# Changing a minibinder against the bS18 alanine N-acetyltransferase

The target is [ribosomal protein bS18]-alanine N-acetyltransferase from Bacillota: MMKIIIRPMEQGDIDDIVKVENNSFSTPWSREAFTKELSNPMALYLCVVYEEHVIGYAGLWKIYDEGHITNVAILSTFRGHGISKLLMKDMIEMSIENNINRLTLEVRESNLVALNLYTKLGFENCGKRPKYYSNPTEDAIIMWKELGNEAS

The starting design is a 91-residue minibinder: MRRVTARFESPDEVIPALADLFEDEDGILVLRLLSNLEAIANDDAVYPAYVPDEDGWERLYQAEVDAELDEDGEPVRVTVRLNPAGRAGER

Predicted starting complex, target first:
């Protein structure tokens, strides 16, 4: 059984976050970008901790009553264990506690695993944005989830 | 990394000049995201930005804003660096 902890991201996590970022994306954010992000009052970030190290993270920006998911990343050697589902469930719970009424995210059209996960979490396909991603060029599916109905 | 740089002679010129630089794509969207630029130019802040591409389709970015100041502490050059976001299922 893999024992993980999901908690708010802290400035002391940034060394591990940069490693996860570099593992996950071809155009990674810099250390400085994350340092500034954690001082951003609109930003809400969670990290996944395994054996004292951060192995994943997710974040959002609260813009009015909307949560705009920025990034979701799990270190490649830890994927396939349901960690993204647990992380996103905690993101949803945190969003409700922070008076966010709806969430939005973008997913590669070909990423069926992620699309299925988000659909099971109550996100709905609300459109497509052409050529959103690169390496390779690919459309994004735009998904939304309403949170106000679930809190009631 | 997409970078946009503008020079200014006064703080009152900052937002309109940045809108002109981004308005080749969609100045209304850029101005919405950078409307507080004068208030925070000294803080090296980051902001959410929906930035249109050449076909008018928006992508989400983290916008890093840096300012050069004159001797009176007024911004005379503002640089915006765009870090790609909206990566909930890129990999």
């Amino acid at each position: 059984m893999m024992k993980i902890i999901i908690r708010p991201m802290e400035q002391g996590d940034i060394d591990d976050i940069v490693k996860v970022e570099n593992n996950s994306f071809s155009t990674p954010w810099s250390r400085e970008a994350f340092t500034k992000e954690l001082s951003n009052p609109m930003a809400l970030y969670l990290c996944v901790v395994y054996e004292e190290h951060v192995i994943g993270y997710a974040g959002l920006w609260k813009i009015y009553d909307e949560g705009h998911i920025t990034n979701v990343a799990i270190l490649s050697t830890f994927r396939g264990h349901g960690i993204s589902k647990l992380l996103m469930k905690d993101m949803i719970e945190m969003s409700i506690e922070n008076n966010i009424n709806r969430l939005t995210l973008e997913v590669r059209e070909s990423n069926l695993v992620a699309l299925n996960l988000y659909t099971k979490l109550g996100f709905e396909n609300c459109g497509k944005r052409p050529k959103y991603y690169s390496n390779p060029t690919e459309d994004a599916i735009i998904m939304w989830k309403e949170l106000g109905n679930e809190a009631s | 990394m997409r970078r946009v740089t503008a020079r200014f002679e006064s703080p009152d010129e900052v937002i309109p000049a940045l809108a002109d630089l981004f308005e080749d794509e969609d100045g209304i969207l850029v101005l919405r995201l950078l409307s507080n630029l004068e208030a925070i130019a000294n803080d090296d802040a980051v902001y959410p930005a929906y930035v249109p591409d050449e076909d008018g389709w928006e992508r989400l970015y983290q916008a890093e804003v840096d300012a050069e100041l004159d001797e009176d502490g007024e911004p005379v050059r503002v640089t915006v660096r765009l870090n790609p976001a909206g990566r909930a299922g890129e990999r």

The site on the target includes an aromatic and nonpolar surface around Trp29, Met42, Trp61 and Ile63, a helix bearing Lys36 and Glu37, and a stretch from Arg129 to Ser134. The binder's strands lie against these, while its C-terminal tail runs along target strand residues Thr70 to Val72 and Leu105 to Arg108.

All structures and changes in binding described here come from computational modelling, not measurement.

## Y50W

Consider Y50W, in the binder's fourth strand. Does it raise, lower or preserve predicted binding?

It preserves it, and the starting design stays. Binder Tyr50 hydrogen-bonds to target His68 and rests against it. Tryptophan loses that bond but reaches target Ile63 as well as His68, so broader packing may offset the missing hydroxyl.

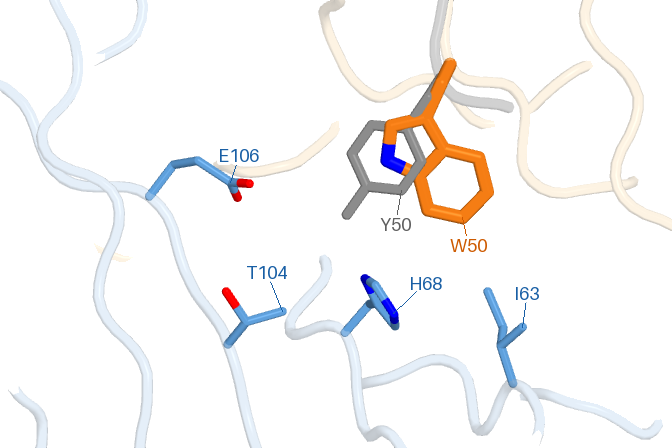
Y50W is shown with the old side chain in gray, the new one in orange, and target Ile63, His68, Thr104 and Glu106 in blue. The close-ups each come from a single predicted structure, whose polar contacts are dashed; the text follows the consensus of the predictions, so the two can differ.

## R87W

Is the variant with R87W in the tail a better binder than the best design so far?

No, it is predicted to be far poorer. Binder Arg87 forms a salt bridge with target Glu21, hydrogen-bonds to target Asn71 and the Thr27 backbone, and pairs its own backbone with target Thr70 and Val72. The variant cannot be placed reliably, perhaps because a rigid, neutral ring cannot reproduce this polar network.

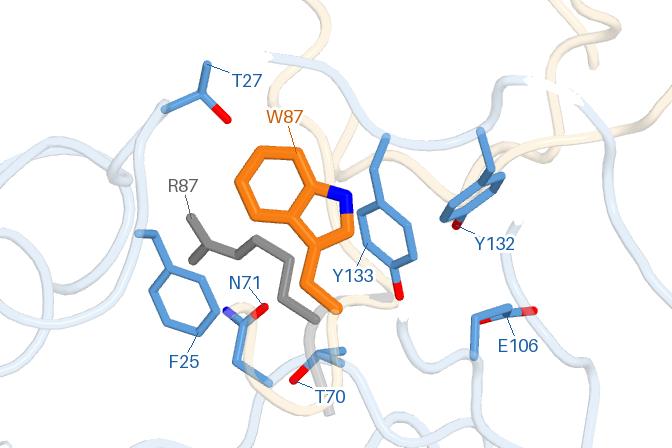
R87W is shown among target Phe25, Thr27, Thr70 and Asn71.

## G89A

Following G89A, further along the tail, how does the binder compare with the best design so far?

It is predicted to bind worse. The backbone of binder Gly89 hydrogen-bonds to target Arg108 and Asn111. Alanine loses those bonds and only grazes its surroundings, while binder Glu90 and Arg91 lose hydrogen bonds to target Arg108 and Ser24, respectively. Even a methyl group seems to disturb the tail's path here.

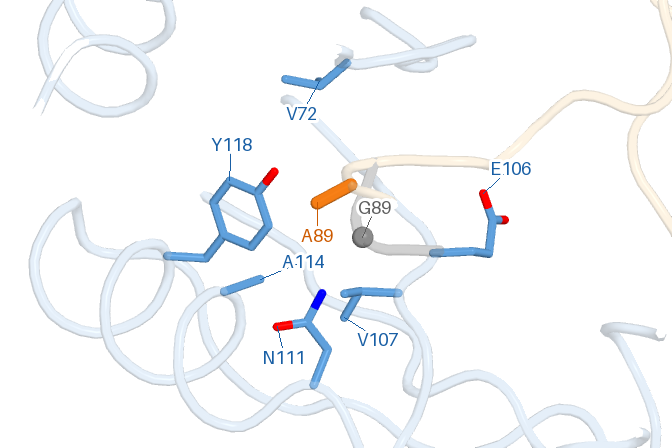
G89A is shown near target Val72, Asn111, Ala114 and Tyr118.

## Q62H

Is Q62H, in the binder's fifth strand, bad news for binding?

Yes, predicted binding falls sharply. Binder Gln62 lies against target Trp29 and Trp61 and hydrogen-bonds to target Glu37 and the Ala33 backbone. No dependable complex emerges with histidine, whose stiffer ring may fit less easily where aromatic and polar groups meet.

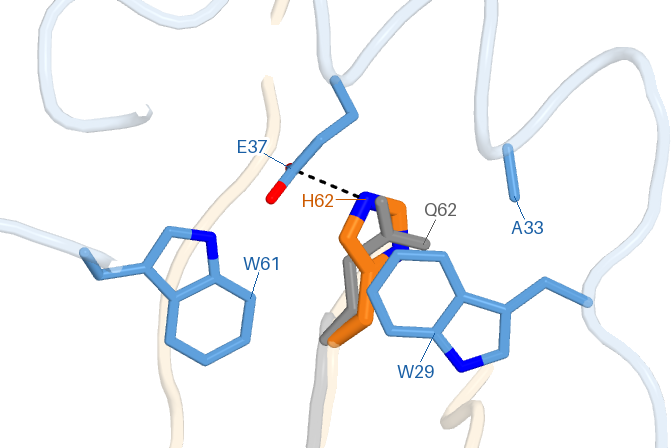
Q62H is shown with target Trp29, Ala33, Glu37 and Trp61.

## A88L

If we introduce A88L in the tail, should we expect the binder to improve?

No, expect a steep decline. Binder Ala88 nestles against target Leu105 and Tyr118, and its backbone hydrogen-bonds to target Glu106 and Tyr118. The leucine variant has no trustworthy placement, which suggests that this space cannot take a large, branched side chain.

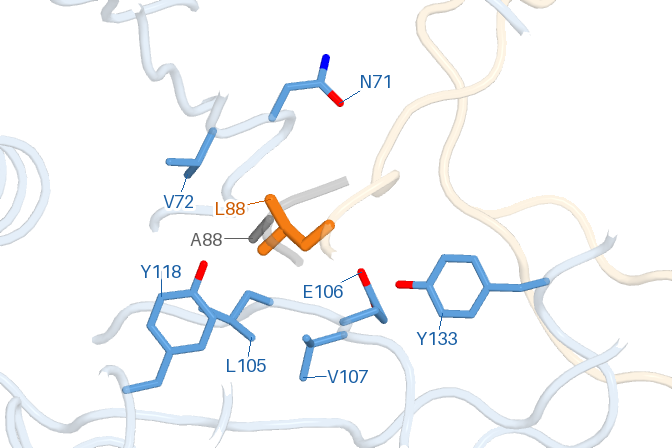
A88L is shown beside target Val72, Leu105, Glu106 and Tyr118.

## R87L

Consider R87L. Does it strengthen, weaken or preserve predicted binding?

It weakens it greatly, and the binder's position is left uncertain. Leucine might mimic arginine's packing against target Phe25, but it cannot pair with target Glu21 or make side-chain hydrogen bonds. Since both leucine and tryptophan fare badly, lost charge and polarity are a likelier explanation than bulk alone.

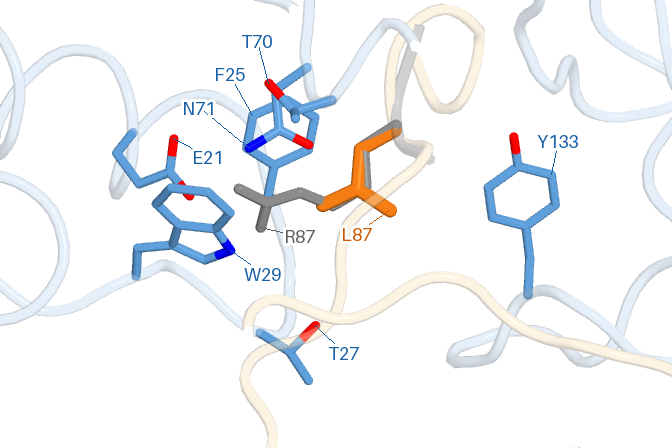
R87L is shown among target Glu21, Phe25, Thr27 and Asn71.

## E58R

Does E58R, in the fifth strand, make a better binder than the best design so far?

No, the prediction is much poorer, with no reliable bound arrangement. Binder Glu58 hydrogen-bonds to target Arg129 through its backbone, which arginine could also do, so that contact does not explain the loss. Repulsion from target Arg129 and Lys131 is one possibility.

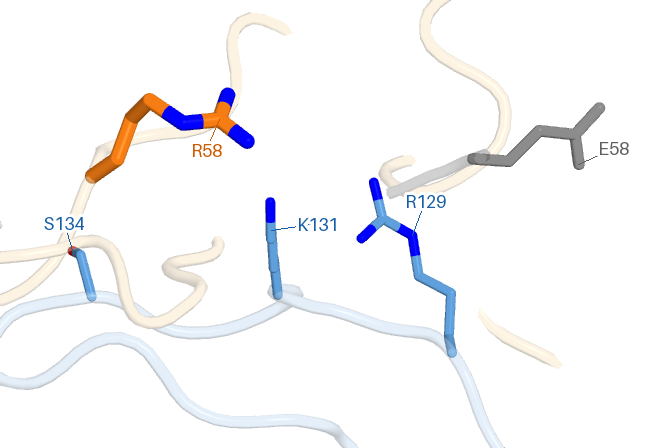
The E58R variant is laid onto the earlier design's pose, beside target Arg129, Lys131 and Ser134.

## S10T

Following S10T, in the first strand, how does the binder compare with the best design so far?

It is predicted to bind better, and S10T is carried forward. Binder Ser10 makes no lasting target contact, whereas threonine, with its extra methyl group, brushes target Met42. Binder Gln62 gains packing with target Ala33, and binder Gly89 a backbone bond with target Glu106, while binder Leu60 loses its bond to target Tyr132. These small shifts do not clearly explain the gain, though threonine's preference for strands may help.

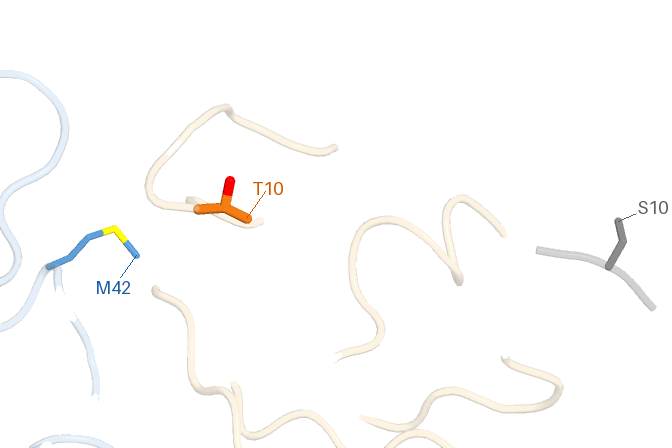
S10T is shown near target Met42, with the old binder laid onto the new pose.

## Q62F

Is Q62F bad news for the binder's hold on the target?

Yes, the computed loss is large. Phenylalanine still lies against target Trp29, Ala33 and Trp61, and also presses on target Lys36 and Glu37. However, glutamine's hydrogen bonds disappear, as does the backbone bond between binder Ala88 and target Glu106. Added packing apparently cannot make up for a rigid, nonpolar ring beside a carboxylate.

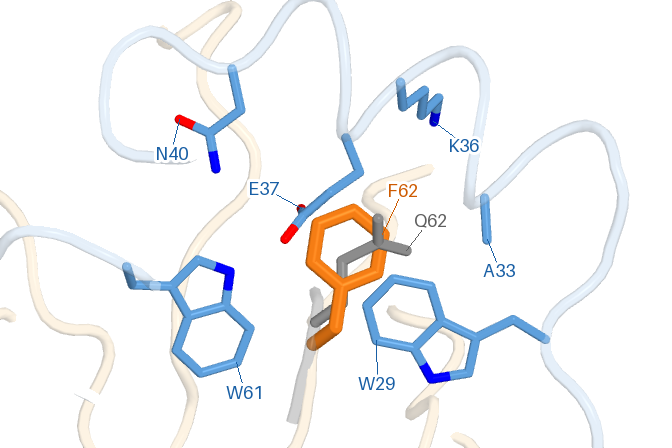
Q62F is shown with target Trp29, Ala33, Lys36, Glu37 and Trp61.

## R59W

If we introduce R59W in the fifth strand, should we expect an improvement?

No, expect a decline. Binder Arg59 leans on target Tyr132 and hydrogen-bonds to its backbone. Tryptophan contacts target Lys131 and Tyr132 without that bond, and binder Ala88 loses its bond to target Glu106 and its packing with target Tyr118. This target loop may favor a flexible hydrogen-bond donor over a broad ring.

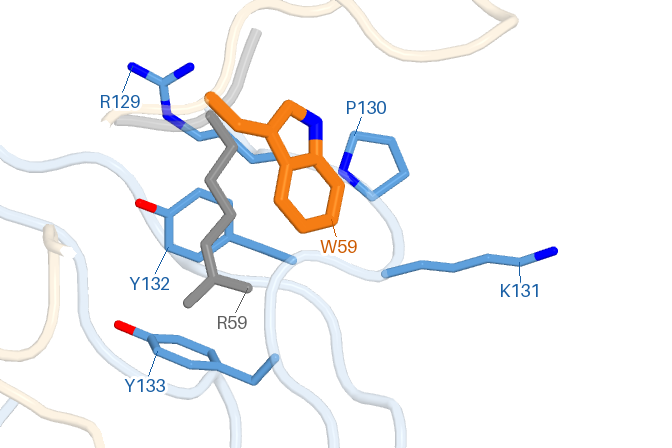
R59W is shown beside target Arg129 through Tyr133.

## E38A, D44N and R91Q

Consider the loop changes E38A, D44N and R91Q together. Do they raise, lower or preserve predicted binding?

They lower it, and none is kept. Before and after, binder position 38 has no stable target contact and binder position 44 only skims target Lys36. Binder Gln91 retains arginine's contacts with target Ser24 and sheds the like-charge approach to target Arg79, but loses packing there and a backbone bond to target Asn111. The decline cannot be assigned to any one change.

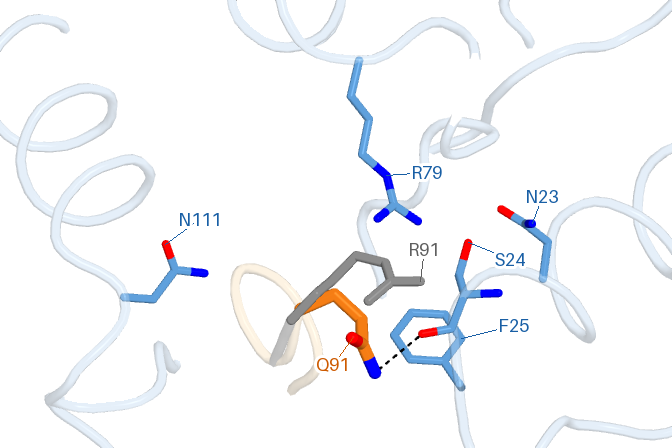
R91Q is shown near target Ser24, Arg79 and Asn111.

## R59K

Is the R59K variant a better binder than the best design so far?

Yes, it is predicted to be better, and R59K joins S10T. Lysine keeps the positive charge and the packing with target Tyr132, but its hydrogen bond goes to the backbone of target Lys131 instead. Among other shifts, binder Leu60 regains its bond to target Tyr132, and binder Gly89 switches backbone partner from target Glu106 to Val72. A slimmer donor may let the strand settle better against this loop.

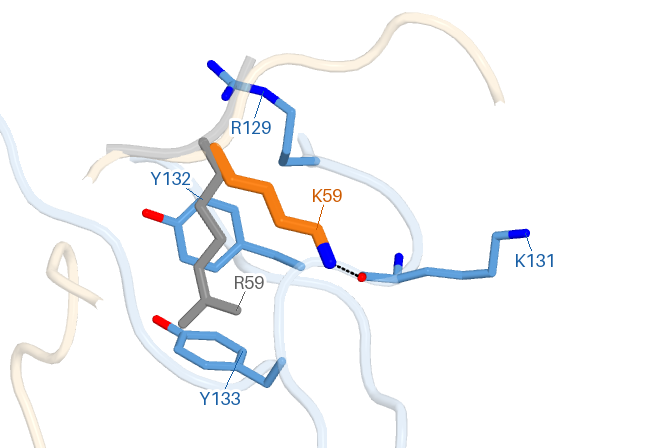
R59K is shown beside target Arg129, Lys131, Tyr132 and Tyr133.

## N83L

Following N83L, in the sixth strand, how does binding compare with that of the best design so far?

It is predicted to be far worse. Both asparagine and leucine rest on target Trp29, so the local contact does not explain this. Elsewhere, binder Val46, Pro48 and Tyr50 lose contacts with target Asn40, Ile63 and His68, respectively, while new packing appears at target Pro41, Met42 and His68. Asparagine may help shape the binder where its tail begins.

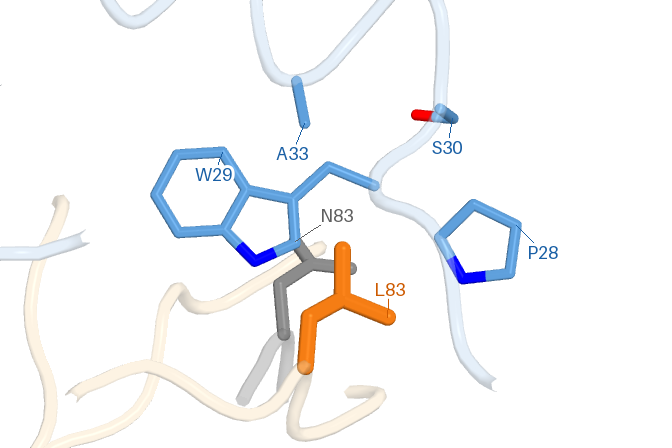
N83L is shown with target Pro28, Trp29, Ser30 and Ala33.

## Q62F again

With Lys59 now in the binder, is Q62F bad news?

Yes, predicted binding again drops steeply. The ring meets target Trp29, Ala33, Glu37 and Trp61 but gives up glutamine's hydrogen bonds, and binder Ala88 again loses its bond to target Glu106. The repetition suggests that the mismatch belongs to phenylalanine itself.

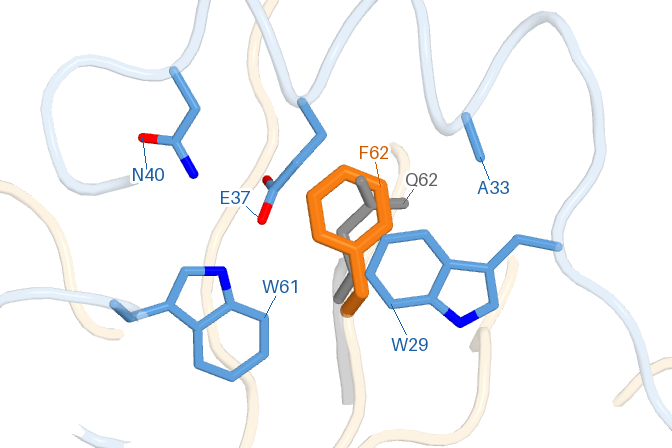
Q62F is shown among target Trp29, Ala33, Glu37, Asn40 and Trp61.

## Q62H again

If we introduce Q62H into the binder carrying Thr10 and Lys59, should we expect it to improve?

No, expect a decline, though a less severe one than before. Histidine keeps the hydrogen bonds to target Ala33 and Glu37 and the packing with both target tryptophans. Yet binder Val46 and Trp57 lose contact with target Asn40 and Arg129, and the tail's contacts shift. Hydrogen bonding alone seems insufficient, so glutamine's shape and flexibility probably matter too.

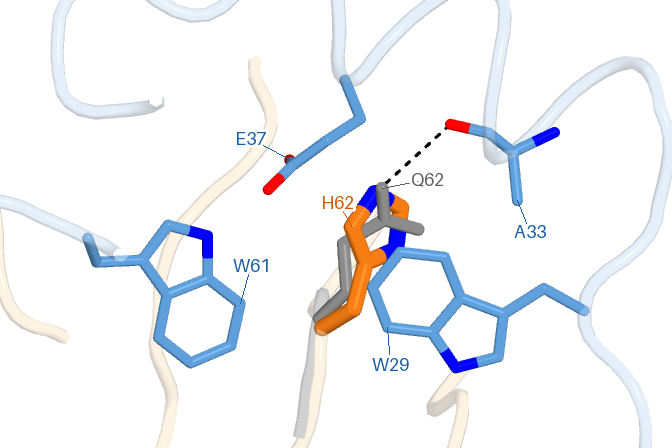
Q62H is shown beside target Trp29, Ala33, Glu37 and Trp61.

## L18E, Y50W and R91N

Consider L18E, Y50W and R91N together. Do they raise, lower or preserve predicted binding?

They raise it, and all three are kept. Binder position 18, in the second strand, has no persistent target contact either way. Binder Trp50 trades tyrosine's hydrogen bond to target His68 for packing against target Arg129. Binder Asn91 reaches the target Ser24 backbone with its side chain, and its own backbone bonds to target Asn111 instead of Ser24 and Arg108. Binder Gly89 exchanges its bond with target Val72 for bonds with target Glu106, Arg108 and Asn111. Y50W alone is neutral in the starting design, and no single change can be credited here.

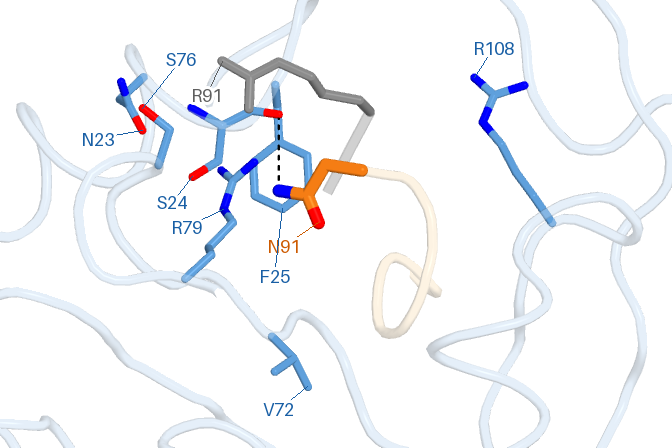
R91N is shown near target Ser24, Phe25, Arg79 and Arg108.

## The resulting design

The best design overall carries S10T, L18E, Y50W, R59K and R91N. It is predicted to bind far better than the start, with a confidently modelled interface.

Its sequence is: MRRVTARFETPDEVIPAEADLFEDEDGILVLRLLSNLEAIANDDAVYPAWVPDEDGWEKLYQAEVDAELDEDGEPVRVTVRLNPAGRAGEN

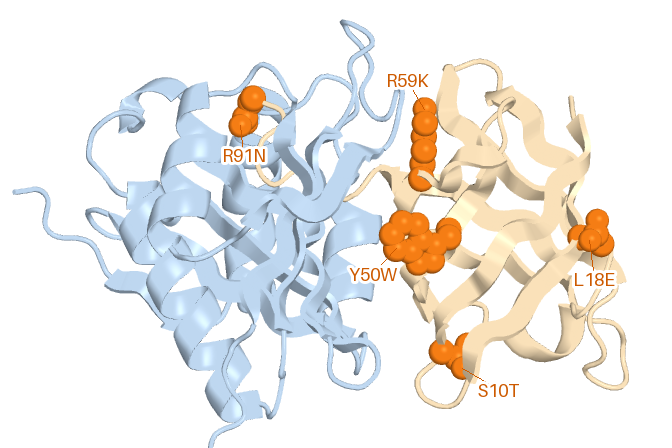
The whole final complex is shown with the target in pale blue, the binder in pale orange, and side chains that differ from the start as orange spheres.

## What this target wants from a binder

The predictions favor a closely fitted tail whose backbone, from binder Gly86 to Gly89, pairs with the target's strands. They favor arginine at binder position 87, facing target Glu21 and Asn71, followed by a small alanine at 88 and glycine at 89.

On the binder's strands, they favor glutamine at 62, which combines packing against the target's tryptophans with flexible hydrogen bonding, and lysine at 59, which reaches the target Lys131 backbone. Threonine is preferred to serine at 10, and either tyrosine or tryptophan serves at 50. Binder Glu18 and Asn91 are supported only as part of a combination.

The changes to avoid in the binder, according to the predictions, are hydrophobic replacements at 83 and 87, rings at 59 and 62, extra bulk at 88 and 89, and arginine at 58. Against this target, more packing is not expected to compensate for losing a well-fitted polar side chain.